# Mutations at an antibody interface with a RelE/ParE family toxin

The target was a type II toxin-antitoxin system RelE/ParE family toxin from Bacillales.

Target sequence: MVKIKWSLPAVKDLEEKCTYIAQDSNEYARMFAQRIIETIESVAVFPLSGRVAPEMKNETIGEKIYSNYRIIYQINNENIEIVRIIHNARELSKLDQ

Starting antibody Fv, numbered sequentially along each chain: VH: EVQLQESGAELMKPGASVKISCKATGYTSVVYKMEWIKQRPGHSLEWIGEIIIGLGWTYYNEKVKGKVTFTADASSNTAYMQLSSLTSEDSAVYYCARLTASSDYWGQGTTLTVSS VL: DIELTQSPATLSVTPGDSVSLSCRASQSLNNYLHWYQQKSHESPRLLIKYASTLNSGIPSRFSGSGSGTDFTLSINSVETEDFGVYFCQQNFGFVPTFGGGTKLDIK

Here is the predicted structure of the unmutated complex.
């Protein structure tokens, strides 16, 4: 399992999504966080198991889908870095900032 | 390789409090889940709850709410579980665990004995 | 909470026998059912994840099947190191729960 790094925007993305869900249900927020973390950890076992993010056209930037969310990650020599966690229809070009 | 090292066995009196530590080595992420699991002798495993390191987010089994508090120190990669107002029902082995999609990592267990 | 009922409570077998252990859930889990082994004085270890996926490093004599409410752990040709207690665990509901365990004893 390669090491997992989290960018600050990705940590904030997870916090914001979990906080939003928790307004309705703390239990569902916990389940969401659990499923996202599980999905990210599965990528660390098989970094090439995701697909190239279509709008980035860069083979070292992958994505994995969970529910209505895209987990965007960068493949490095000794780790993966979680770049963002965004809603499925959102374009990556707005995230480079 | 990830390893989880728990604090040593504890012999406590009723009414006391105890804090069990779980130090992670070998692999670290900024965000990860640490679970705590109780096992009384000859009984099954009982999920106590979890802390999401990096977020500070805790969730407790309702059956232990008010008994248990999770904390963590990210700089030392150490998670803590505090049990308060100990009774004989708290006598058990307590595990910390990291359960991932690919593998499972367990502490060696901390035996807590509460006797008068 | 989702209740998991394991049967039998104890299963006595001779090395070389093939066995099946049952786990029944009080509601559908889809495939969010996992199997653990615990030997005496040891921490649990994951055998099967998501009902049927063999965990890395686990011998192929172990297999899992089932979905929904009825799940089975199978051990083909039990070996002496397989004796211990087996637990099913669900993380479909809000509170993860474990079954009561099946003790696999040498006959």
């Amino acid at each position: 399992m390669v090491k997992i790094k989290w960018s600050l925007p990705a940590v904030k993305d997870l916090e914001e999504k979990c906080t939003y869900i928790a307004q309705d249900s703390n239990e569902y927020a916990r389940m969401f966080a659990q499923r996202i973390i599980e999905t990210i950890e599965s990528v660390a076992v098989f970094p090439l198991s995701g697909r190239v993010a279509p709008e980035m056209k860069n083979e070292t930037i992958g994505e994995k889908i969970y529910s209505n969310y895209r987990i965007i990650y960068q493949i490095n020599n000794e780790n993966i870095e979680i770049v963002r966690i965004i809603h499925n229809a959102r374009e990556l070009s707005k995230l480079d900032q | 390789e990830v390893q989880l090292q728990e604090s040593g066995a504890e012999l406590m009196k009723p009414g006391a409090s105890v804090k069990i530590s779980c130090k992670a080595t070998g692999y670290t992420s900024v965000v990860y889940k640490m679970e705590w699991i109780k096992q009384r002798p000859g009984h099954s495993l009982e999920w106590i709850g979890e802390i999401i390191i990096g977020l500070g987010w805790t969730y407790y089994n309702e059956k232990v709410k008010g008994k248990v508090t999770f904390t963590a120190d990210a700089s030392s990669n150490t998670a803590y579980m505090q049990l308060s107002s100990l009774t004989s029902e708290d006598s058990a082995v307590y595990y910390c665990a990291r359960l991932t999609a690919s593998s499972d990592y367990w502490g060696q267990g901390t035996t807590l004995t509460v006797s008068s | 909470d989702i209740e998991l009922t394991q049967s039998p409570a104890t299963l006595s077998v001779t090395p070389g026998d093939s066995v099946s252990l049952s786990c029944r859930a009080s509601q559908s889990l889809n495939n969010y059912l996992h199997w653990y082994q615990q030997k005496s004085h040891e921490s649990p270890r994951l055998l099967i994840k998501y009902a049927s996926t063999l965990n890395s490093g686990i011998p192929s004599r172990f297999s899992g099947s089932g979905s929904g409410t009825d799940f089975t752990l199978s051990i083909n040709s039990v070996e002496t190191e397989d004796f211990g207690v087996y637990f099913c665990q669900q993380n479909f509901g809000f509170v993860p729960t474990f079954g009561g365990g099946t003790k696999l004893d040498i006959k």

All structures and effects on binding described here, however plausible, were computed rather than measured.

## The CDR3 loops and their surroundings

The first mutant, heavy-chain V31L/K33Y/T100N with light-chain N91Y, was disfavored by the calculation relative to the starting design, which served as the reference. Heavy-chain V31 and T100 had rested against target W6 and E41, and heavy-chain K33 had grazed target Q34. Light-chain N91 had hydrogen-bonded to target E38 and, through backbone, to R35. A tyrosine may have been too bulky for that polar site, but the mutant could not be placed reliably and no single mutation could be blamed.

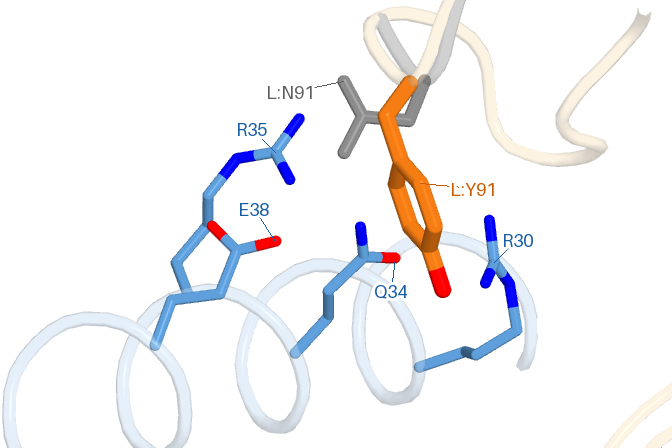
Light-chain N91Y is overlaid on the earlier pose near target R30, Q34, R35 and E38, with the old side chain gray, the new one orange and target residues blue. These views use one predicted model apiece and draw its polar contacts as dashes; the text follows the consensus of the predictions, so the two can differ.

Light-chain G93A alone was disfavored. The glycine had only brushed target R30 and M31, so the contacts did not explain why the mutant's pose became uncertain. The loop may have needed a backbone conformation that glycine adopts more easily.

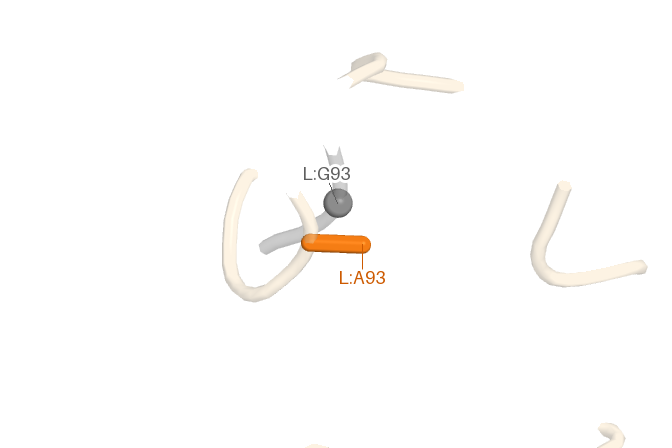
Light-chain G93A is shown with no target residue close enough to be drawn.

The calculation also disfavored light-chain P96G, which yielded no dependable model of the complex. The proline had made only slight contact with target R30, and its ring probably mattered more for holding CDR3 in shape.

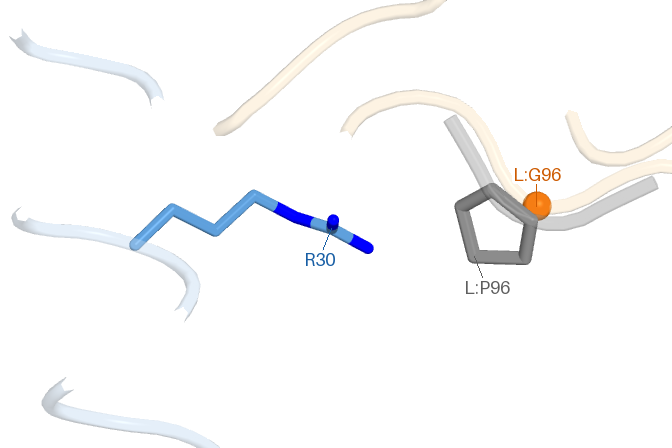
Light-chain P96G is shown beside target R30.

Heavy-chain Y27W/V31I/W57S with light-chain Y32W was neither favored nor disfavored. Heavy-chain I31 reached target V11 as well as W6, and light-chain W32 touched target E38 as well as R35. However, heavy-chain S57 gave up the tryptophan's contact with target C18, and heavy-chain W27 found no stable partner. Gains and losses may have cancelled, and the starting design remained the reference.

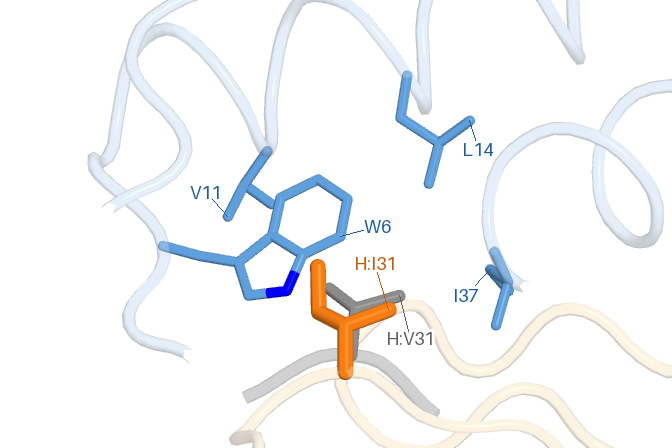
Heavy-chain V31I is shown among target W6, V11, L14 and I37.

## The helical face from target N26 to E38

Heavy-chain L55W with light-chain Y32R/N91D was favored by the calculation and became the reference. Light-chain R32 kept the tyrosine's contact with target R35 and added a salt bridge to E38. Light-chain D91 hydrogen-bonded to target Q34, while heavy-chain W55 lay against target E15 and C18 instead of L14. Each new charge sat near a like one, R32 by target R35 and D91 by target E38, but the mixed charges of this patch may have offset the repulsion. The salt bridge was a plausible source of the gain, although it was not tested alone.

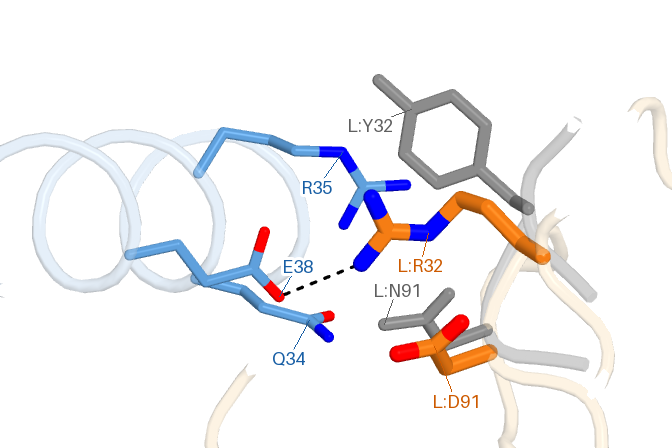
Light-chain N91D and Y32R are shown with target Q34, R35 and E38.

Heavy-chain Y59F with light-chain R32M/D91T/F94N was strongly disfavored, and no trustworthy pose emerged. The mutations removed the charges of light-chain R32 and D91, along with the aromatic ring of light-chain F94, which had covered target E27, Y28 and M31. Heavy-chain Y59, next to target N26, E27 and R30, lost only its hydroxyl. Losing both a salt bridge and a broad nonpolar contact could account for so large an effect.

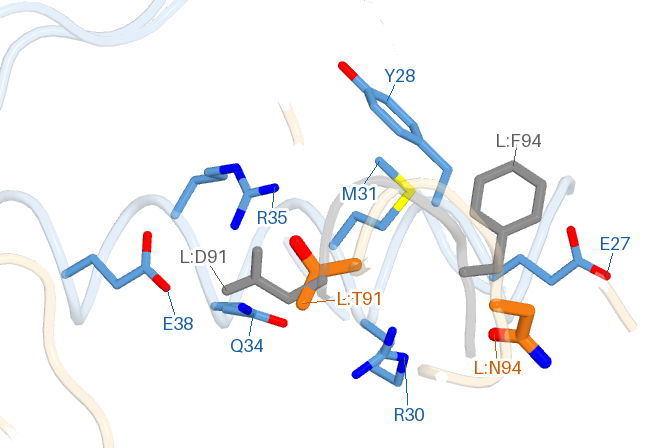
Light-chain F94N and D91T are shown with target E27, Y28, R30, M31, Q34, R35 and E38.

The next mutant combined heavy-chain S29P/A101P with light-chain F92G. The calculation favored it, and all three mutations were carried forward. Heavy-chain P29 gave up the serine's hydrogen bond to target W6, heavy-chain P101 only skimmed target E38, and light-chain G92 stayed as marginal to target M31 and R35 as the phenylalanine had been. Heavy-chain V31 took over the contact with target I37 from I52. These changes did not explain the gain, though the prolines may have stiffened their loops in a useful shape.

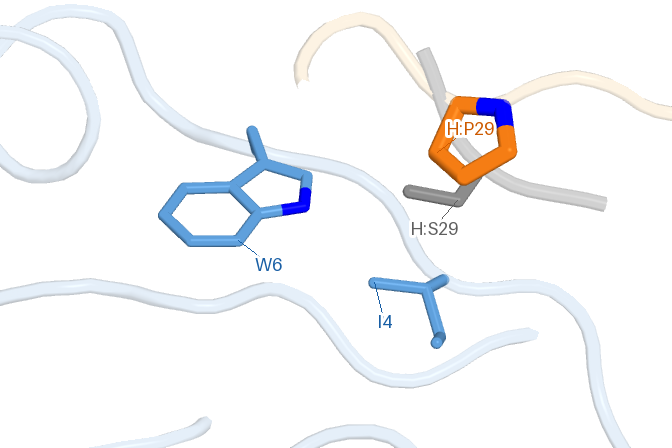
Heavy-chain S29P is shown beside target I4 and W6.

Heavy-chain K33Q/T100L with light-chain R32Y was heavily disfavored and left the pose unresolved. Removing heavy-chain K33 should have relieved repulsion from target R30, and heavy-chain T100 had been only lightly engaged with target E41. The clearest loss was the salt bridge to target E38, which light-chain Y32 could not form. The starting design had tolerated that tyrosine, however, so the other mutations or the changed surroundings probably contributed.

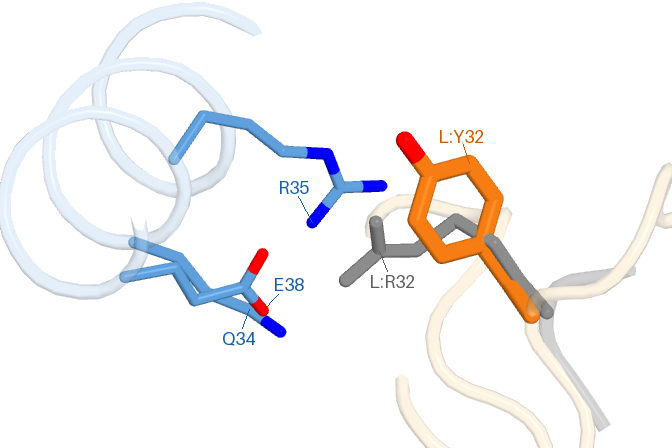
Light-chain R32Y is overlaid on the earlier pose near target Q34, R35 and E38.

For heavy-chain Y59W with light-chain R32F/D91T/G92K, the calculation again went against the mutant. The pose shifted, with heavy-chain W59 hydrogen-bonding to target N26 and lying against R30 and A33. Light-chain F32 and T91 retained only faint contact with target R35, as did light-chain K92 with target M31. The new heavy-chain contacts apparently did not repay the loss of the light-chain polar bonds to target Q34, R35 and E38.

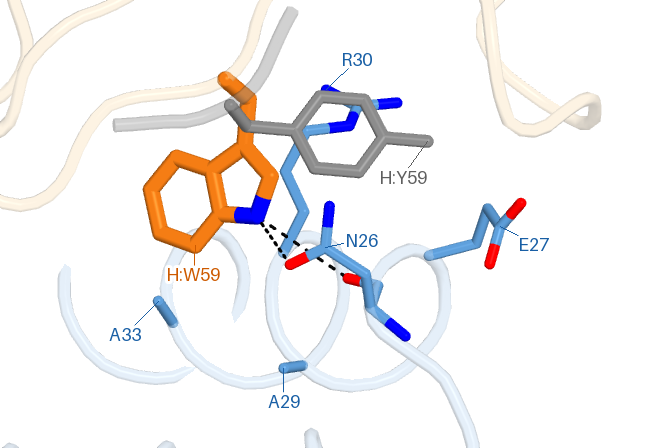
Heavy-chain Y59W is shown with target N26, E27, A29, R30 and A33.

Heavy-chain Y27S/I52L with light-chain R32Q/D91W was disfavored by a wide margin, with no reliable placement on the target. Heavy-chain Y27 had lain along target K3 and I4, hydrogen-bonding to the I4 backbone, and serine was probably too short to do the same. Heavy-chain I52 had scarcely reached target A33. In the light chain, glutamine could not supply a salt bridge to target E38, and tryptophan may have crowded the polar site beside target Q34.

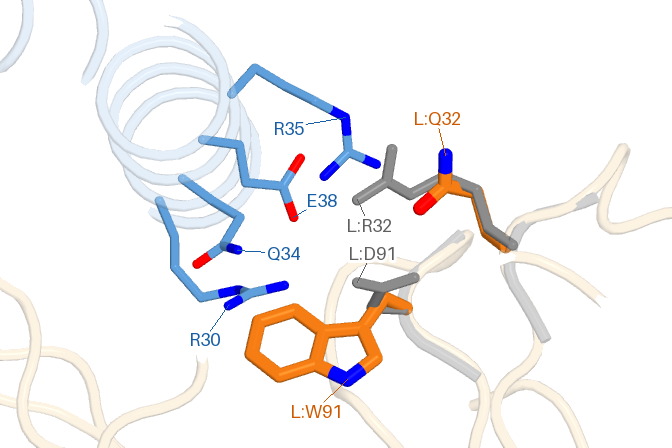
Light-chain D91W and R32Q are shown with target R30, Q34, R35 and E38.

## Heavy-chain CDR2 and CDR3

The calculation disfavored heavy-chain E50T/I52M/Y59E/P101Y. Heavy-chain T50 lost the glutamate's salt bridge to target R30, E59 brought a negative charge close to target E27, and M52 only grazed target A33 and I37. Heavy-chain Y101 spread over target E38, E41 and S42, but the salt bridge from heavy-chain R98 to target E41 disappeared. The added surface contact seemed insufficient to make up for poorer charge pairing.

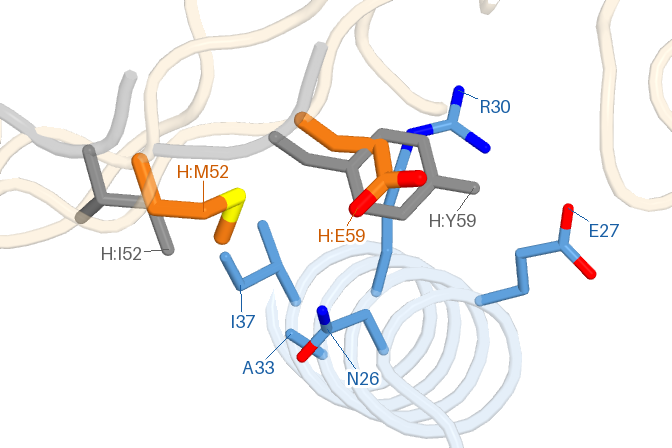
Heavy-chain Y59E and I52M are shown with target N26, E27, R30, A33 and I37.

Heavy-chain S102L made no appreciable difference to the calculation and was not retained. Leucine lay more closely against target E41 and S42 than serine had, but a nonpolar side chain probably had little to gain from these polar partners.

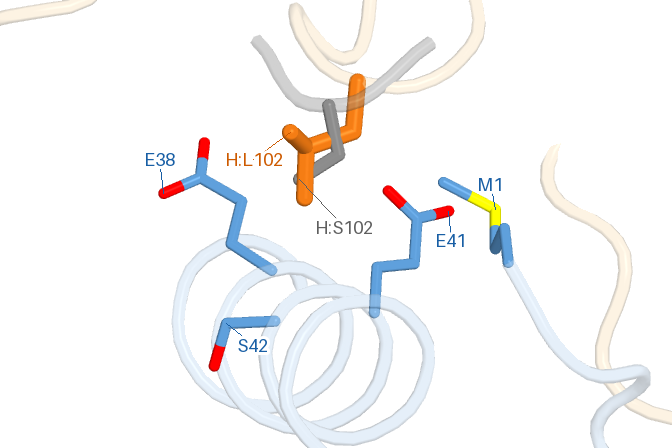
Heavy-chain S102L is shown with target M1, E38, E41 and S42.

The reversion heavy-chain W55L was favored and gave the new reference. Leucine kept contact with target L14 and E15 while releasing C18. Elsewhere, heavy-chain K33 gained a hydrogen bond to target Q34, although the heavy-chain V31 contact with target I37 and the R98 salt bridge to target E41 were lost. The smaller side chain may have seated better against this helix. The result also suggested that the earlier gain with L55W had come from the accompanying light-chain mutations.

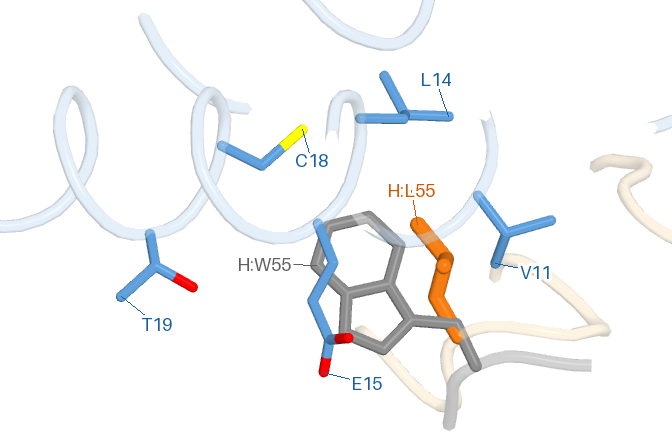
Heavy-chain W55L is shown with target V11, L14, E15, C18 and T19.

Heavy-chain V30Y/V31I/L55E/W57F was sharply disfavored, and its binding mode could not be established. The two heavy-chain valines had rested on target W6, with V31 also reaching V11, and heavy-chain W57 had lain against target A29 and R30. Because V31I had appeared in a neutral mutant, it was a less likely cause. Heavy-chain Y30 may have crowded target W6, and E55 would have placed a negative charge beside nonpolar target L14 and acidic E15.

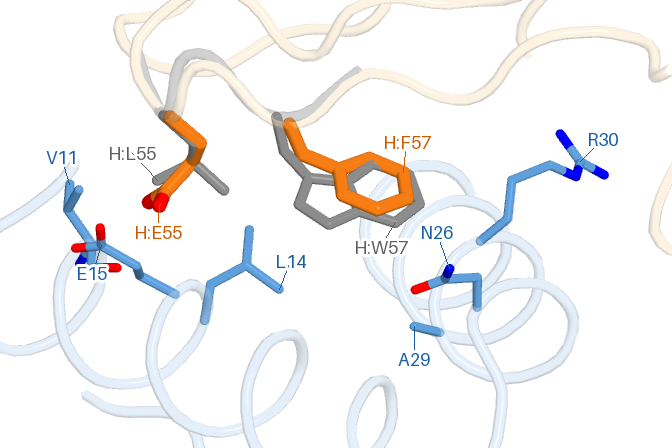
Heavy-chain L55E and W57F are overlaid on the earlier pose near target V11, L14, E15, N26, A29 and R30.

## The target strand and the heavy-chain loops

Heavy-chain Y27W/M34I/W57F/D104N was favored by the calculation and replaced the reference. Heavy-chain W27 traded the tyrosine's hydrogen bond for broader contact along target K3, I4 and K5. Heavy-chain F57 settled against target E15 and C18, away from A29 and R30, and the heavy-chain R98 salt bridge to target E41 returned. Positions 34 and 104 of the heavy chain had no lasting target contact before or after, so any effect was probably indirect. Y27W and W57F had each appeared in a mutant that brought no gain, so their value may have depended on context.

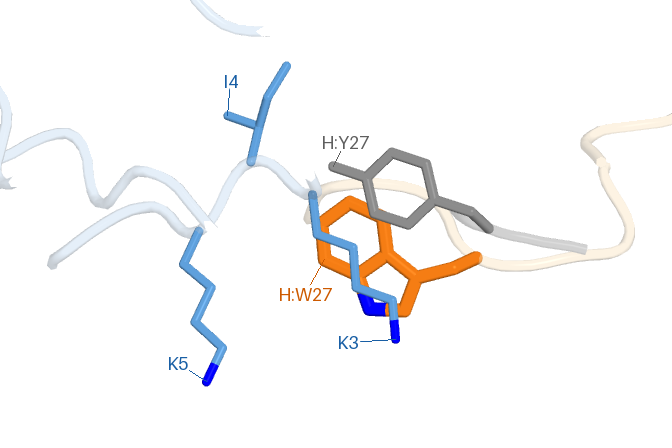
Heavy-chain Y27W is shown along target K3, I4 and K5.

With heavy-chain W27Y/L55W/T100L, the design was disfavored. Heavy-chain Y27 regained its hydrogen bond to the target I4 backbone but lost contact with K5. Heavy-chain W55 extended over target L14, E15 and C18, and L100 touched target I37 and E38 rather than E38 and E41. Light-chain Y50 also lost its hydrogen bond to target E38. The outcome agreed with the preference for leucine at heavy-chain position 55, without isolating it.

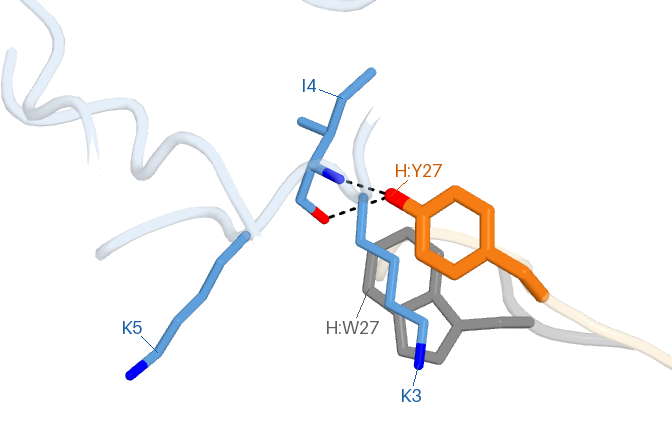
Heavy-chain W27Y is shown along target K3, I4 and K5.

Heavy-chain S102L, tried on the current reference, again left the calculation indifferent. Leucine added contact with target S42 to that with E41, while heavy-chain V31 lost target I37 and light-chain Y50 lost its bond to target E38. The serine was kept.

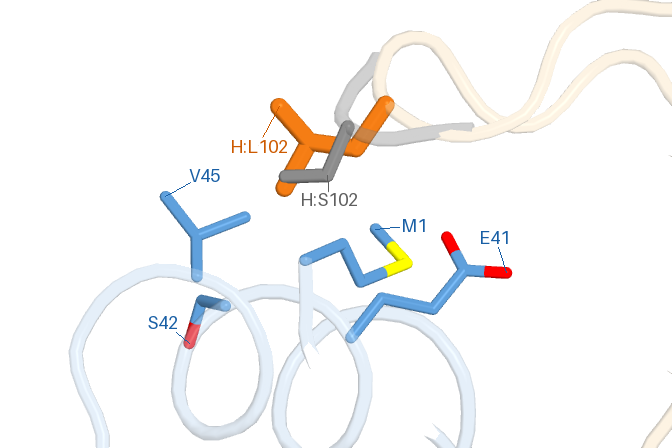
Heavy-chain S102L is shown with target M1, E41, S42 and V45.

## The interface as a whole

The best design carried heavy-chain Y27W/S29P/M34I/W57F/A101P/D104N and light-chain Y32R/N91D/F92G. It was strongly favored over the starting design, and its interface was predicted with confidence.

Final sequence: VH: EVQLQESGAELMKPGASVKISCKATGWTPVVYKIEWIKQRPGHSLEWIGEIIIGLGFTYYNEKVKGKVTFTADASSNTAYMQLSSLTSEDSAVYYCARLTPSSNYWGQGTTLTVSS VL: DIELTQSPATLSVTPGDSVSLSCRASQSLNNRLHWYQQKSHESPRLLIKYASTLNSGIPSRFSGSGSGTDFTLSINSVETEDFGVYFCQQDGGFVPTFGGGTKLDIK

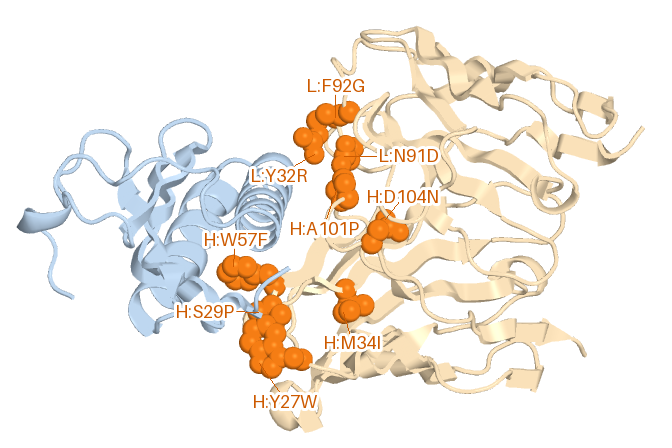
The final complex is shown with the target pale blue, the binder pale orange and the side chains that differ from the start as orange spheres.

The predictions favored a binder that paired with the target's helical charges. Heavy-chain E35 and E50 met target R30, heavy-chain R98 met target E41, and light-chain R32 met target E38, with a small polar residue, D91, nearby. Every mutant that replaced light-chain R32 was disfavored, although each carried other mutations too.

Around these charges, the favored design placed aromatic and aliphatic side chains. Heavy-chain W27 lay along target K3 to K5, and the compact V30 and V31 rested on target W6. Heavy-chain L55 met target L14, F57 met target E15 and C18, and Y59 met target N26, E27 and R30. Light-chain F94 covered target E27, Y28 and M31.

Single mutations argued for keeping light-chain G93 and P96, for leucine over tryptophan at heavy-chain position 55, and against expecting a gain from leucine at heavy-chain position 102. Less directly, the predictions counselled against acidic residues beside target E15 or E27, bulky aromatics at light-chain position 91, and trading a salt bridge for extra surface contact.